# Mutating a minibinder against a Gordonia nucleotidyl transferase domain

The target is a polymerase nucleotidyl transferase domain-containing protein from Gordonia rhizosphera, possibly just one domain of it. Its binding site spans a helix, a strand and a loop leading into another helix.

Target sequence: MTRTNFCPATTIDGVDEAQMTVTADTTRLRGALATHADEVAEALSAAGVVHAHLFGSVARGDASADSDIDIYVVFSDTTPGRILMTTGGLTERLRRITNVRVDVVDETLGDPRVLETARKDLIPLESILT

Starting binder sequence: MSKEEKKEKLLELYIFGKRYFVDRMDKLKNRFEKNLDPNDEKDIEFFIEESQKYIEFFESMLKEAEEELEKI

This is the structural model for those sequences.
Amino acid sequence: MTRTNFCPATTIDGVDEAQMTVTADTTRLRGALATHADEVAEALSAAGVVHAHLFGSVARGDASADSDIDIYVVFSDTTPGRILMTTGGLTERLRRITNVRVDVVDETLGDPRVLETARKDLIPLESILT
Amino acid sequence: MSKEEKKEKLLELYIFGKRYFVDRMDKLKNRFEKNLDPNDEKDIEFFIEESQKYIEFFESMLKEAEEELEKI
């Protein structure tokens, strides 16, 4: 017999937790974006972002109180130094807009191991903003 | 925009870029400590290579900031 020590919880509670796929913190963090959707969209546009996605715990729905909003961005053609400055400025602006911790990762500077995992979780940011 | 306003904007961008760089380096260090096997040479090599990439980006940022300041 496989280990089913979580058997009552696994059968019913597992389904419940899967159907309640988002934690309360996920809802709070997604709401911080949605509440300020116009400002968030303007910040991304002003920074030259051509693609934006949520990833990580907020995208998966399992965020906790300590979680950041993780945003994956692709910029229009630019230089390494400008990527660093632009991503830094965007991060600070989004933190000010949403009043929560935001972590912005770009396609080229991001940690390849993080980006590989993030690509499995991607949700278009527009799906939360509309 | 006045020369002083241009310098203030440039300084702000540099400060945000520096803060982002420091944050990224700290995150890379923490991931290495928590998720990587210190006895695995591939994990050590990965940490070194990623650190070098961030250093190169930061050096590029400093060069761009210097060039922009000269234009002001």

The 72-residue binder uses two helices. Its first faces target L84 to E92 and the strand around D103, while its second runs from target R113, past L109, to P80 and R82. All structures and outcomes here are a model's predictions, unverified by experiment.

## F58I

What happens when F58, on the binder's second helix, becomes isoleucine?

The variant ranks far lower than the starting design, which is kept. F58 rests against target L84, whereas with I58 the binder cannot be placed reliably. The shorter, branched side chain may fail to fill the ring's space.

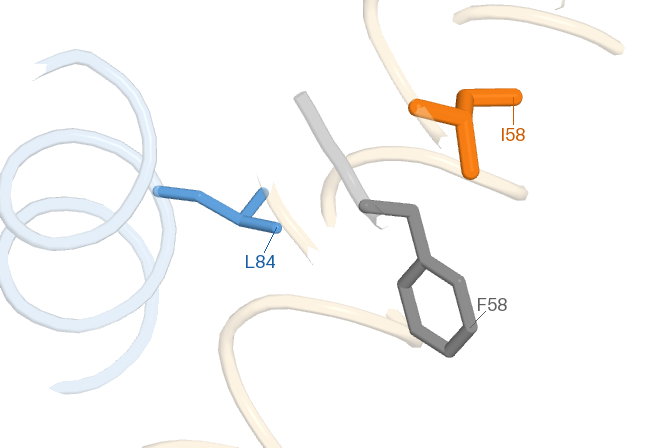
F58I beside target L84, with the old side chain gray, the new one orange and the target blue. Each close-up shows one of several predicted models, with close polar atoms joined by dashes; the discussion ignores those that don't recur across predictions.

## R19I and K53L

How does the binder fare with a positive residue on each helix made hydrophobic?

The pair is predicted to be strongly deleterious and is dropped. Binder R19 forms a salt bridge with target E92, and binder K53 hydrogen-bonds to the backbone of target G110. Neither replacement can make such bonds, which may explain why the binding arrangement becomes uncertain, although their separate effects are unknown.

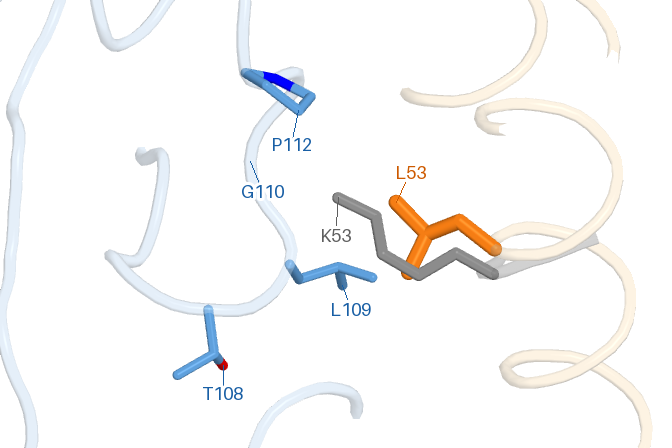
K53L laid onto the earlier design's pose, with target T108, L109, G110 and P112.

## E50Q

What follows from exchanging an acid for its amide on the second helix?

Computed binding goes up sharply, making this the best design so far. Binder E50 lies against target P112; Q50 instead hydrogen-bonds to the backbone of target L109, while binder Y54 loses its bond there. An amide can donate hydrogen bonds, and removing a negative charge near target D111 may also help.

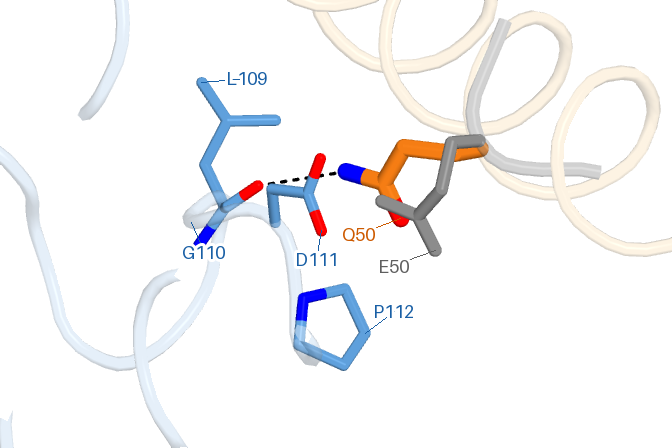
E50Q with target L109 through P112.

## G17E

Is there room for glutamate in place of this first-helix glycine?

Apparently not: the mutation is predicted to destabilize the complex greatly and is discarded. G17 only grazes target L84 and M85, and E17 yields no dependable arrangement. A long, charged side chain probably crowds this hydrophobic surface.

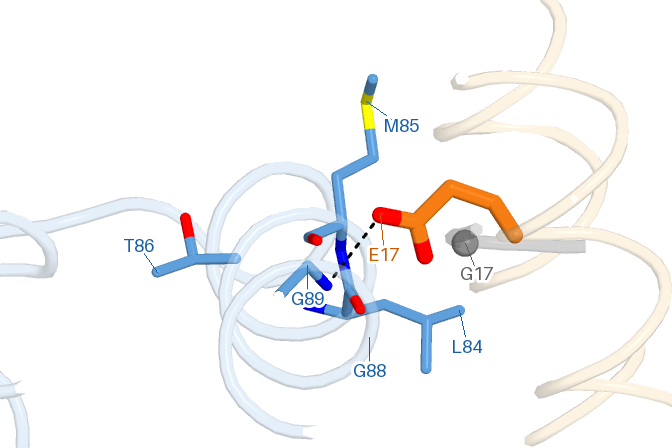
G17E with target L84, M85, T86, G88 and G89.

## F21I and E45D

What comes of shrinking one side chain on each helix?

This variant ranks higher, and both mutations carry forward. Binder F21 contacts target L84, whereas I21 reaches both L84 and L109, and binder Y20 now meets that second leucine too. Position 45 has no persistent target contact either way. A better hydrophobic fit at 21 is plausible, but neither mutation is tested alone.

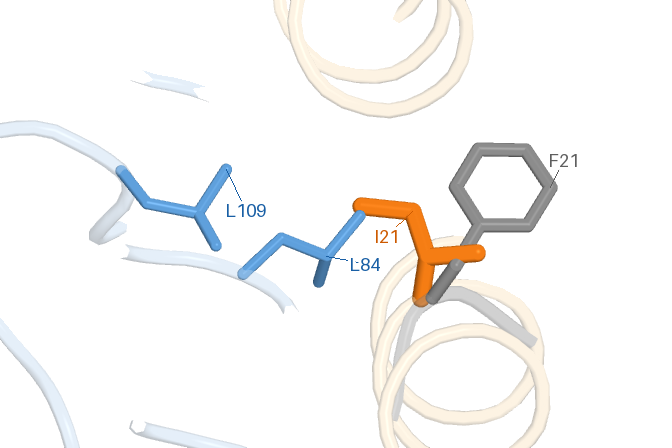
F21I with target L84 and L109.

## R31V and K42R

Suppose the first helix loses an arginine and the second gains one: what results?

Computed binding goes down, so neither is kept. Valine cannot maintain the salt bridge from binder R31 to target D111. Binder K42 brushes target R113, and R42 finds no lasting partner, so nothing evidently compensates.

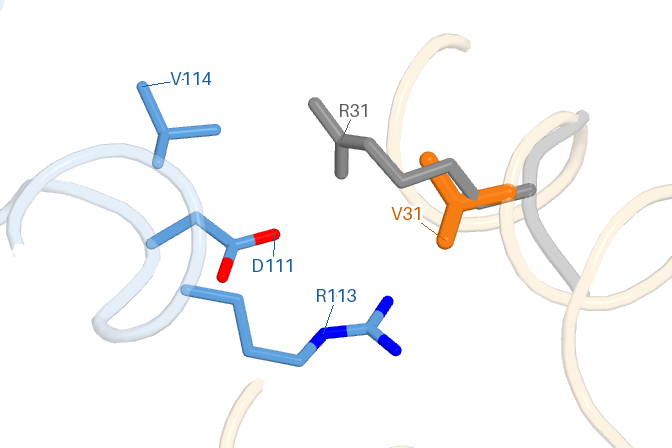
R31V with target D111, R113 and V114.

## I21K

How does lysine do at binder position 21?

It ranks far lower, and isoleucine stays. I21 nestles against target L84 and L109, while K21 leaves the binder's placement unresolved. Burying a charge between leucines is a likely cost.

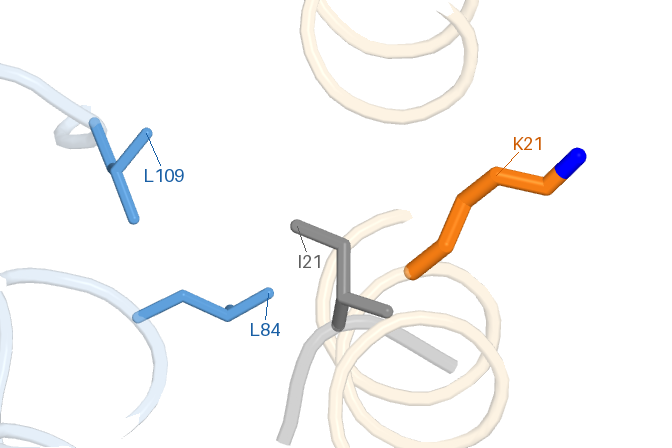
I21K with target L84 and L109.

## F46Y, Y54H and F57W

What is the effect of exchanging three aromatic rings along the second helix?

The combination is predicted to be deleterious and is set aside. Binder Y46 adds a hydrogen bond to target D111, but H54 loses the tyrosine's contact with target L109. W57 retains target P80 and L109 while giving up I83 and T108. Binder Y20, I21 and Q50 also lose their hold on target L109, suggesting a generally looser fit around that leucine.

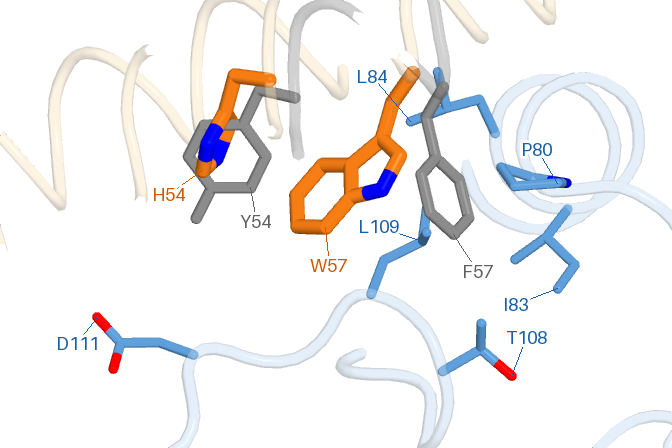
F57W and Y54H with target P80, I83, L84, T108, L109 and D111.

## F58V

Can valine stand in for binder F58?

Computed binding falls steeply, so phenylalanine remains. V58 no longer reaches target L84, and binder I21 loses target L109. Taken with F58I, this suggests that the position needs more bulk, or a flatter shape, than these branched side chains offer.

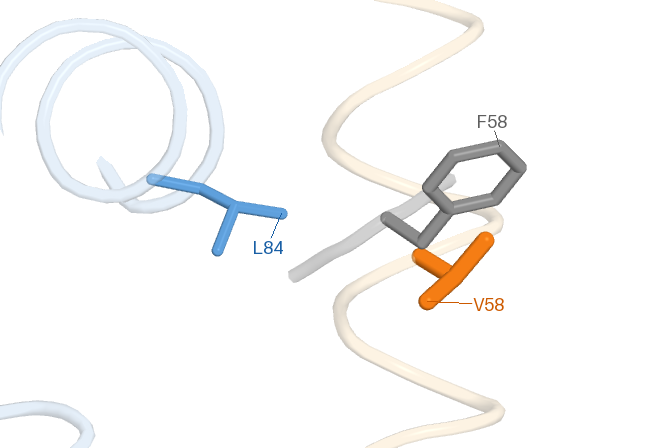
F58V with target L84.

## Y14W and Q50H

Where does a variant with tryptophan at 14 and histidine at 50 rank?

It ranks far below the best design so far and is dropped. On the first helix, either residue at 14 merely skims target M85. Binder H50 lies against target D111 and P112 without glutamine's backbone bond to L109, and binder I21 also loses that leucine. Histidine may suit the loop poorly, though tryptophan could contribute.

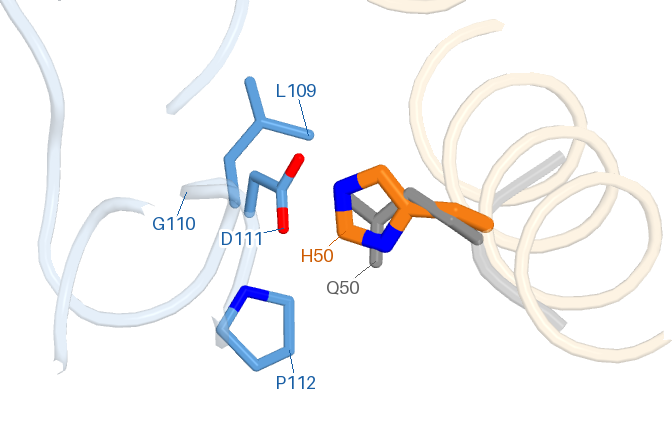
Q50H with target L109 through P112.

## F46H

What does a smaller, polar ring do at position 46 of the second helix?

It is predicted to be neutral, and F46 stays. Phenylalanine lies across target D111, P112 and R113; histidine hydrogen-bonds to D111 and packs only against R113. Binder K42 and Q50 gain contacts, while binder I21 loses target L109. The gains and losses seem to cancel.

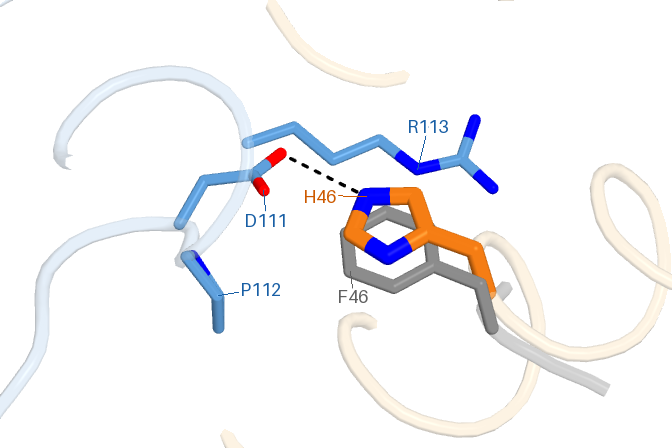
F46H with target D111, P112 and R113.

## F46Y

What does tyrosine do at the same position?

It is predicted to stabilize the complex and joins the best design so far. Y46 preserves the packing on target D111, P112 and R113 and adds a hydrogen bond to D111, which binder Q50 now also touches. Gaining a polar bond while keeping the full ring likely explains the benefit. The earlier triple variant therefore probably suffers from Y54H, F57W or both.

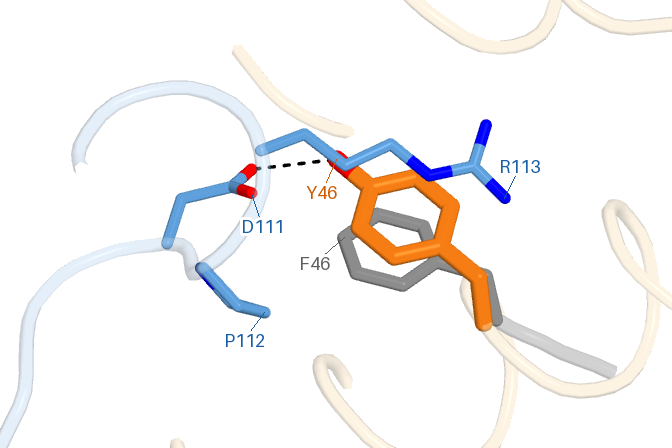
F46Y with target D111, P112 and R113.

## F16D, Y46H and Q50Y

How does the complex respond to an acid on the first helix and two new rings on the second?

The predicted destabilization is large, and none is retained. Binder D16 contacts target G88, G89 and E92 as F16 does, but brings like charges together. H46 packs less widely than tyrosine. Y50 bonds to the backbone of target G110 instead of L109, and binder K53 loses contacts with target T108 and L109. Any of these changes could contribute.

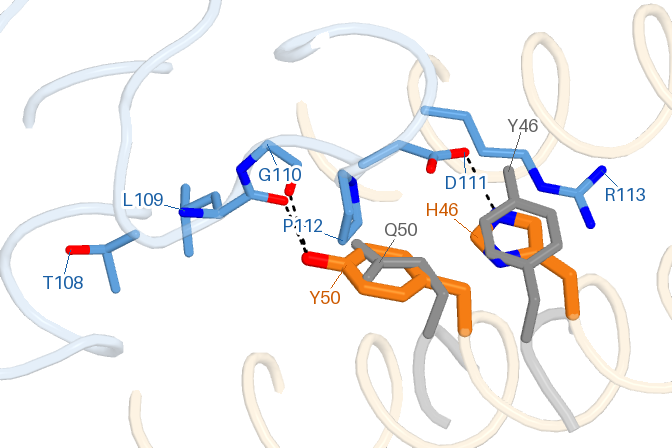
Q50Y and Y46H with target T108 through R113.

## L13E, Y14F and S60A

What happens when two first-helix neighbours change along with a second-helix serine?

The set is predicted to be beneficial, and all three carry forward. Binder L13 hardly reaches target M85, whereas E13 lies against it and forms a salt bridge with target R82. F14 only grazes target M85. A60 stays against target P80 but lacks serine's bond to the G81 backbone.

Elsewhere, binder K53, F57 and E64 gain contacts, while binder I21, R31 and Y46 lose some. The new charge pair is a plausible source of the benefit, but no variant isolates it.

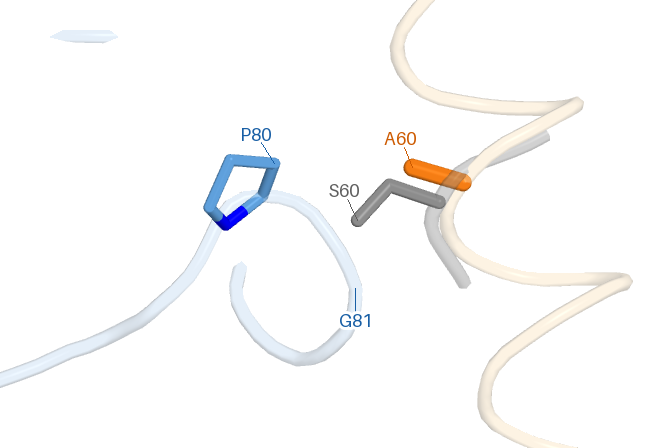
S60A with target P80 and G81.

## Y46D and E68Y

What if the second helix trades a ring for an acid at one end, and the reverse at the other?

The variant ranks lower and is not adopted. Binder D46 pairs with target R113 but gives up tyrosine's packing and its bond to target D111. Y68 loses glutamate's salt bridge with target R82. These losses apparently outweigh the new contacts, including a restored bridge from binder R31 to target D111.

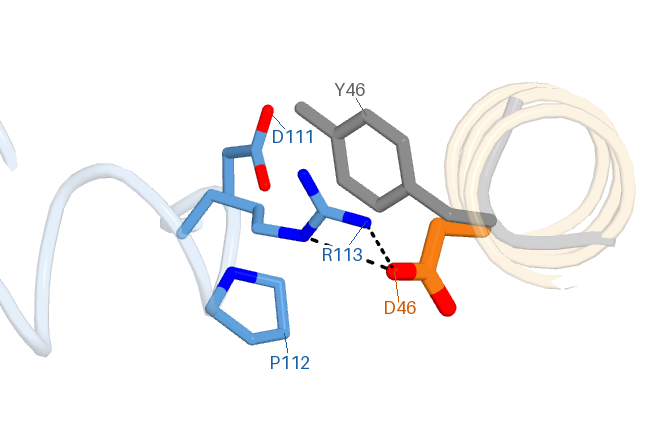
Y46D with target D111, P112 and R113.

## K42E, I44V and Y46H

How do three closely spaced second-helix mutations fare?

Computed binding is about unchanged, so the best design so far stands. Binder position 42 only brushes target R113 with either charge, and 44 has no regular target partner. H46 keeps the hydrogen bond to target D111 and the packing on R113, which may suffice here.

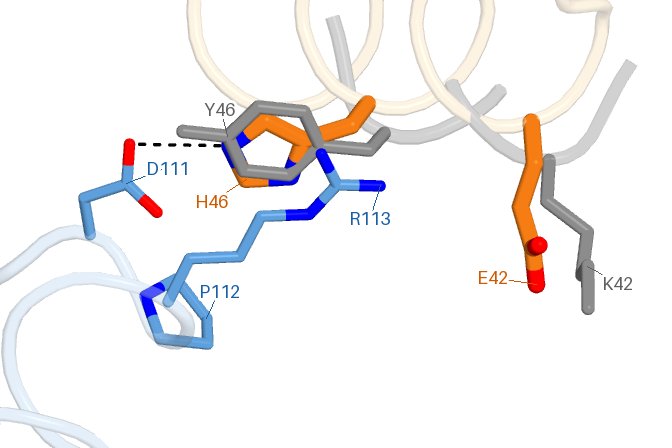
Y46H and K42E with target D111, P112 and R113.

## R24Q, N30D and Y46H

What if the histidine comes with two first-helix mutations?

The result is predicted to be neutral, and none carries forward. Binder Q24 replaces arginine's salt bridge to target D103 with a hydrogen bond, position 30 makes no lasting contact, and H46 behaves as before. Binder D23 leaves the like-charged target D103 and pairs with target R95, while binder K27 pairs with target D68. This rearrangement may offset the lost bridge.

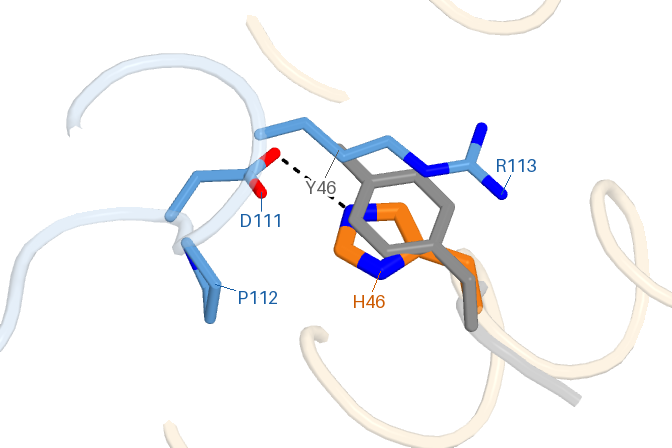
Y46H with target D111, P112 and R113.

## K42E and Y46H

How do these two mutations rank without I44V?

They rank about level with the best design so far, which is kept. Binder E42 gains a backbone hydrogen bond with target R113 but no salt bridge, and H46 again bonds to target D111. Binder R31 regains its bridge, and binder Q50 replaces K53 in bonding to the backbone of target L109. The similar outcome suggests that I44V matters little.

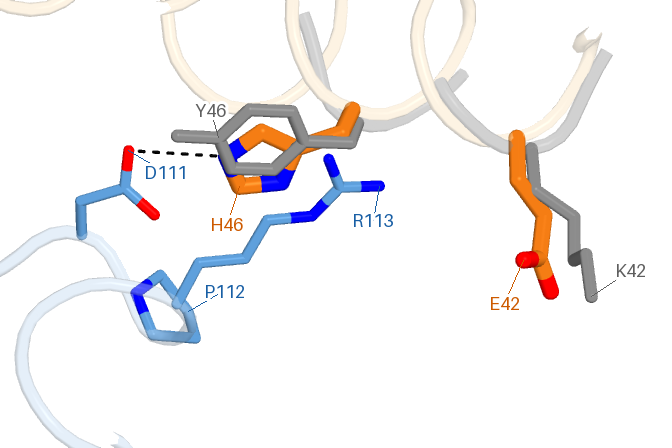
Y46H and K42E with target D111, P112 and R113.

## The resulting design

The overall best carries L13E, Y14F, F21I, E45D, F46Y, E50Q and S60A. It ranks far higher than the start, and its interface is predicted with confidence.

Final sequence: MSKEEKKEKLLEEFIFGKRYIVDRMDKLKNRFEKNLDPNDEKDIDYFIEQSQKYIEFFEAMLKEAEEELEKI

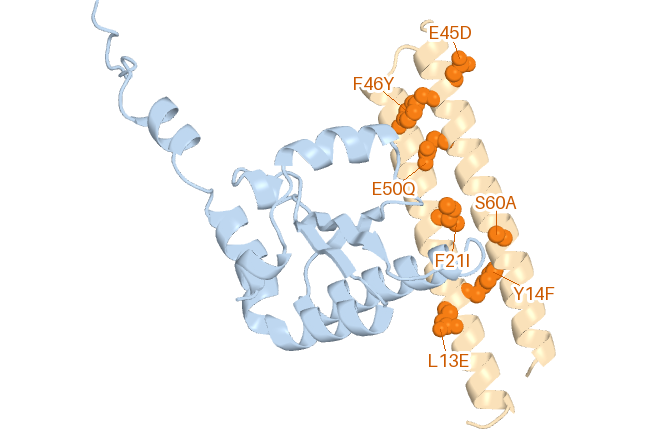
The whole final complex, with the target pale blue, the binder pale orange and side chains that differ from the start as orange spheres.

## What this target wants from a binder

The predictions favor a hydrophobic centre around target L84 and L109, supplied by binder Y20, I21, F57 and M61 and apparently supported by the large ring of F58. Nearby, binder F16 covers target G88 and G89.

Along target T108 to R113, they favor side chains that combine packing with hydrogen-bond donation. Glutamine at binder position 50 and tyrosine at 46 have the clearest support, since each helps as a single mutation, although histidine at 46 is tolerated in several combinations. Binder K53 bonds to this loop's backbone.

Around the edge, the modelled charges are complementary: binder E13 and E68 pair with target R82, binder R19 with target E92, binder R24 with target D103, and binder D43 with target R113. Their individual contributions are untested.

The predictions argue most directly against glutamate at binder position 17, lysine at 21, and isoleucine or valine at 58. With less certainty, because the mutations come in groups, they also disfavor rings at 50, changing the rings at 54 and 57, and making 19 and 53 hydrophobic.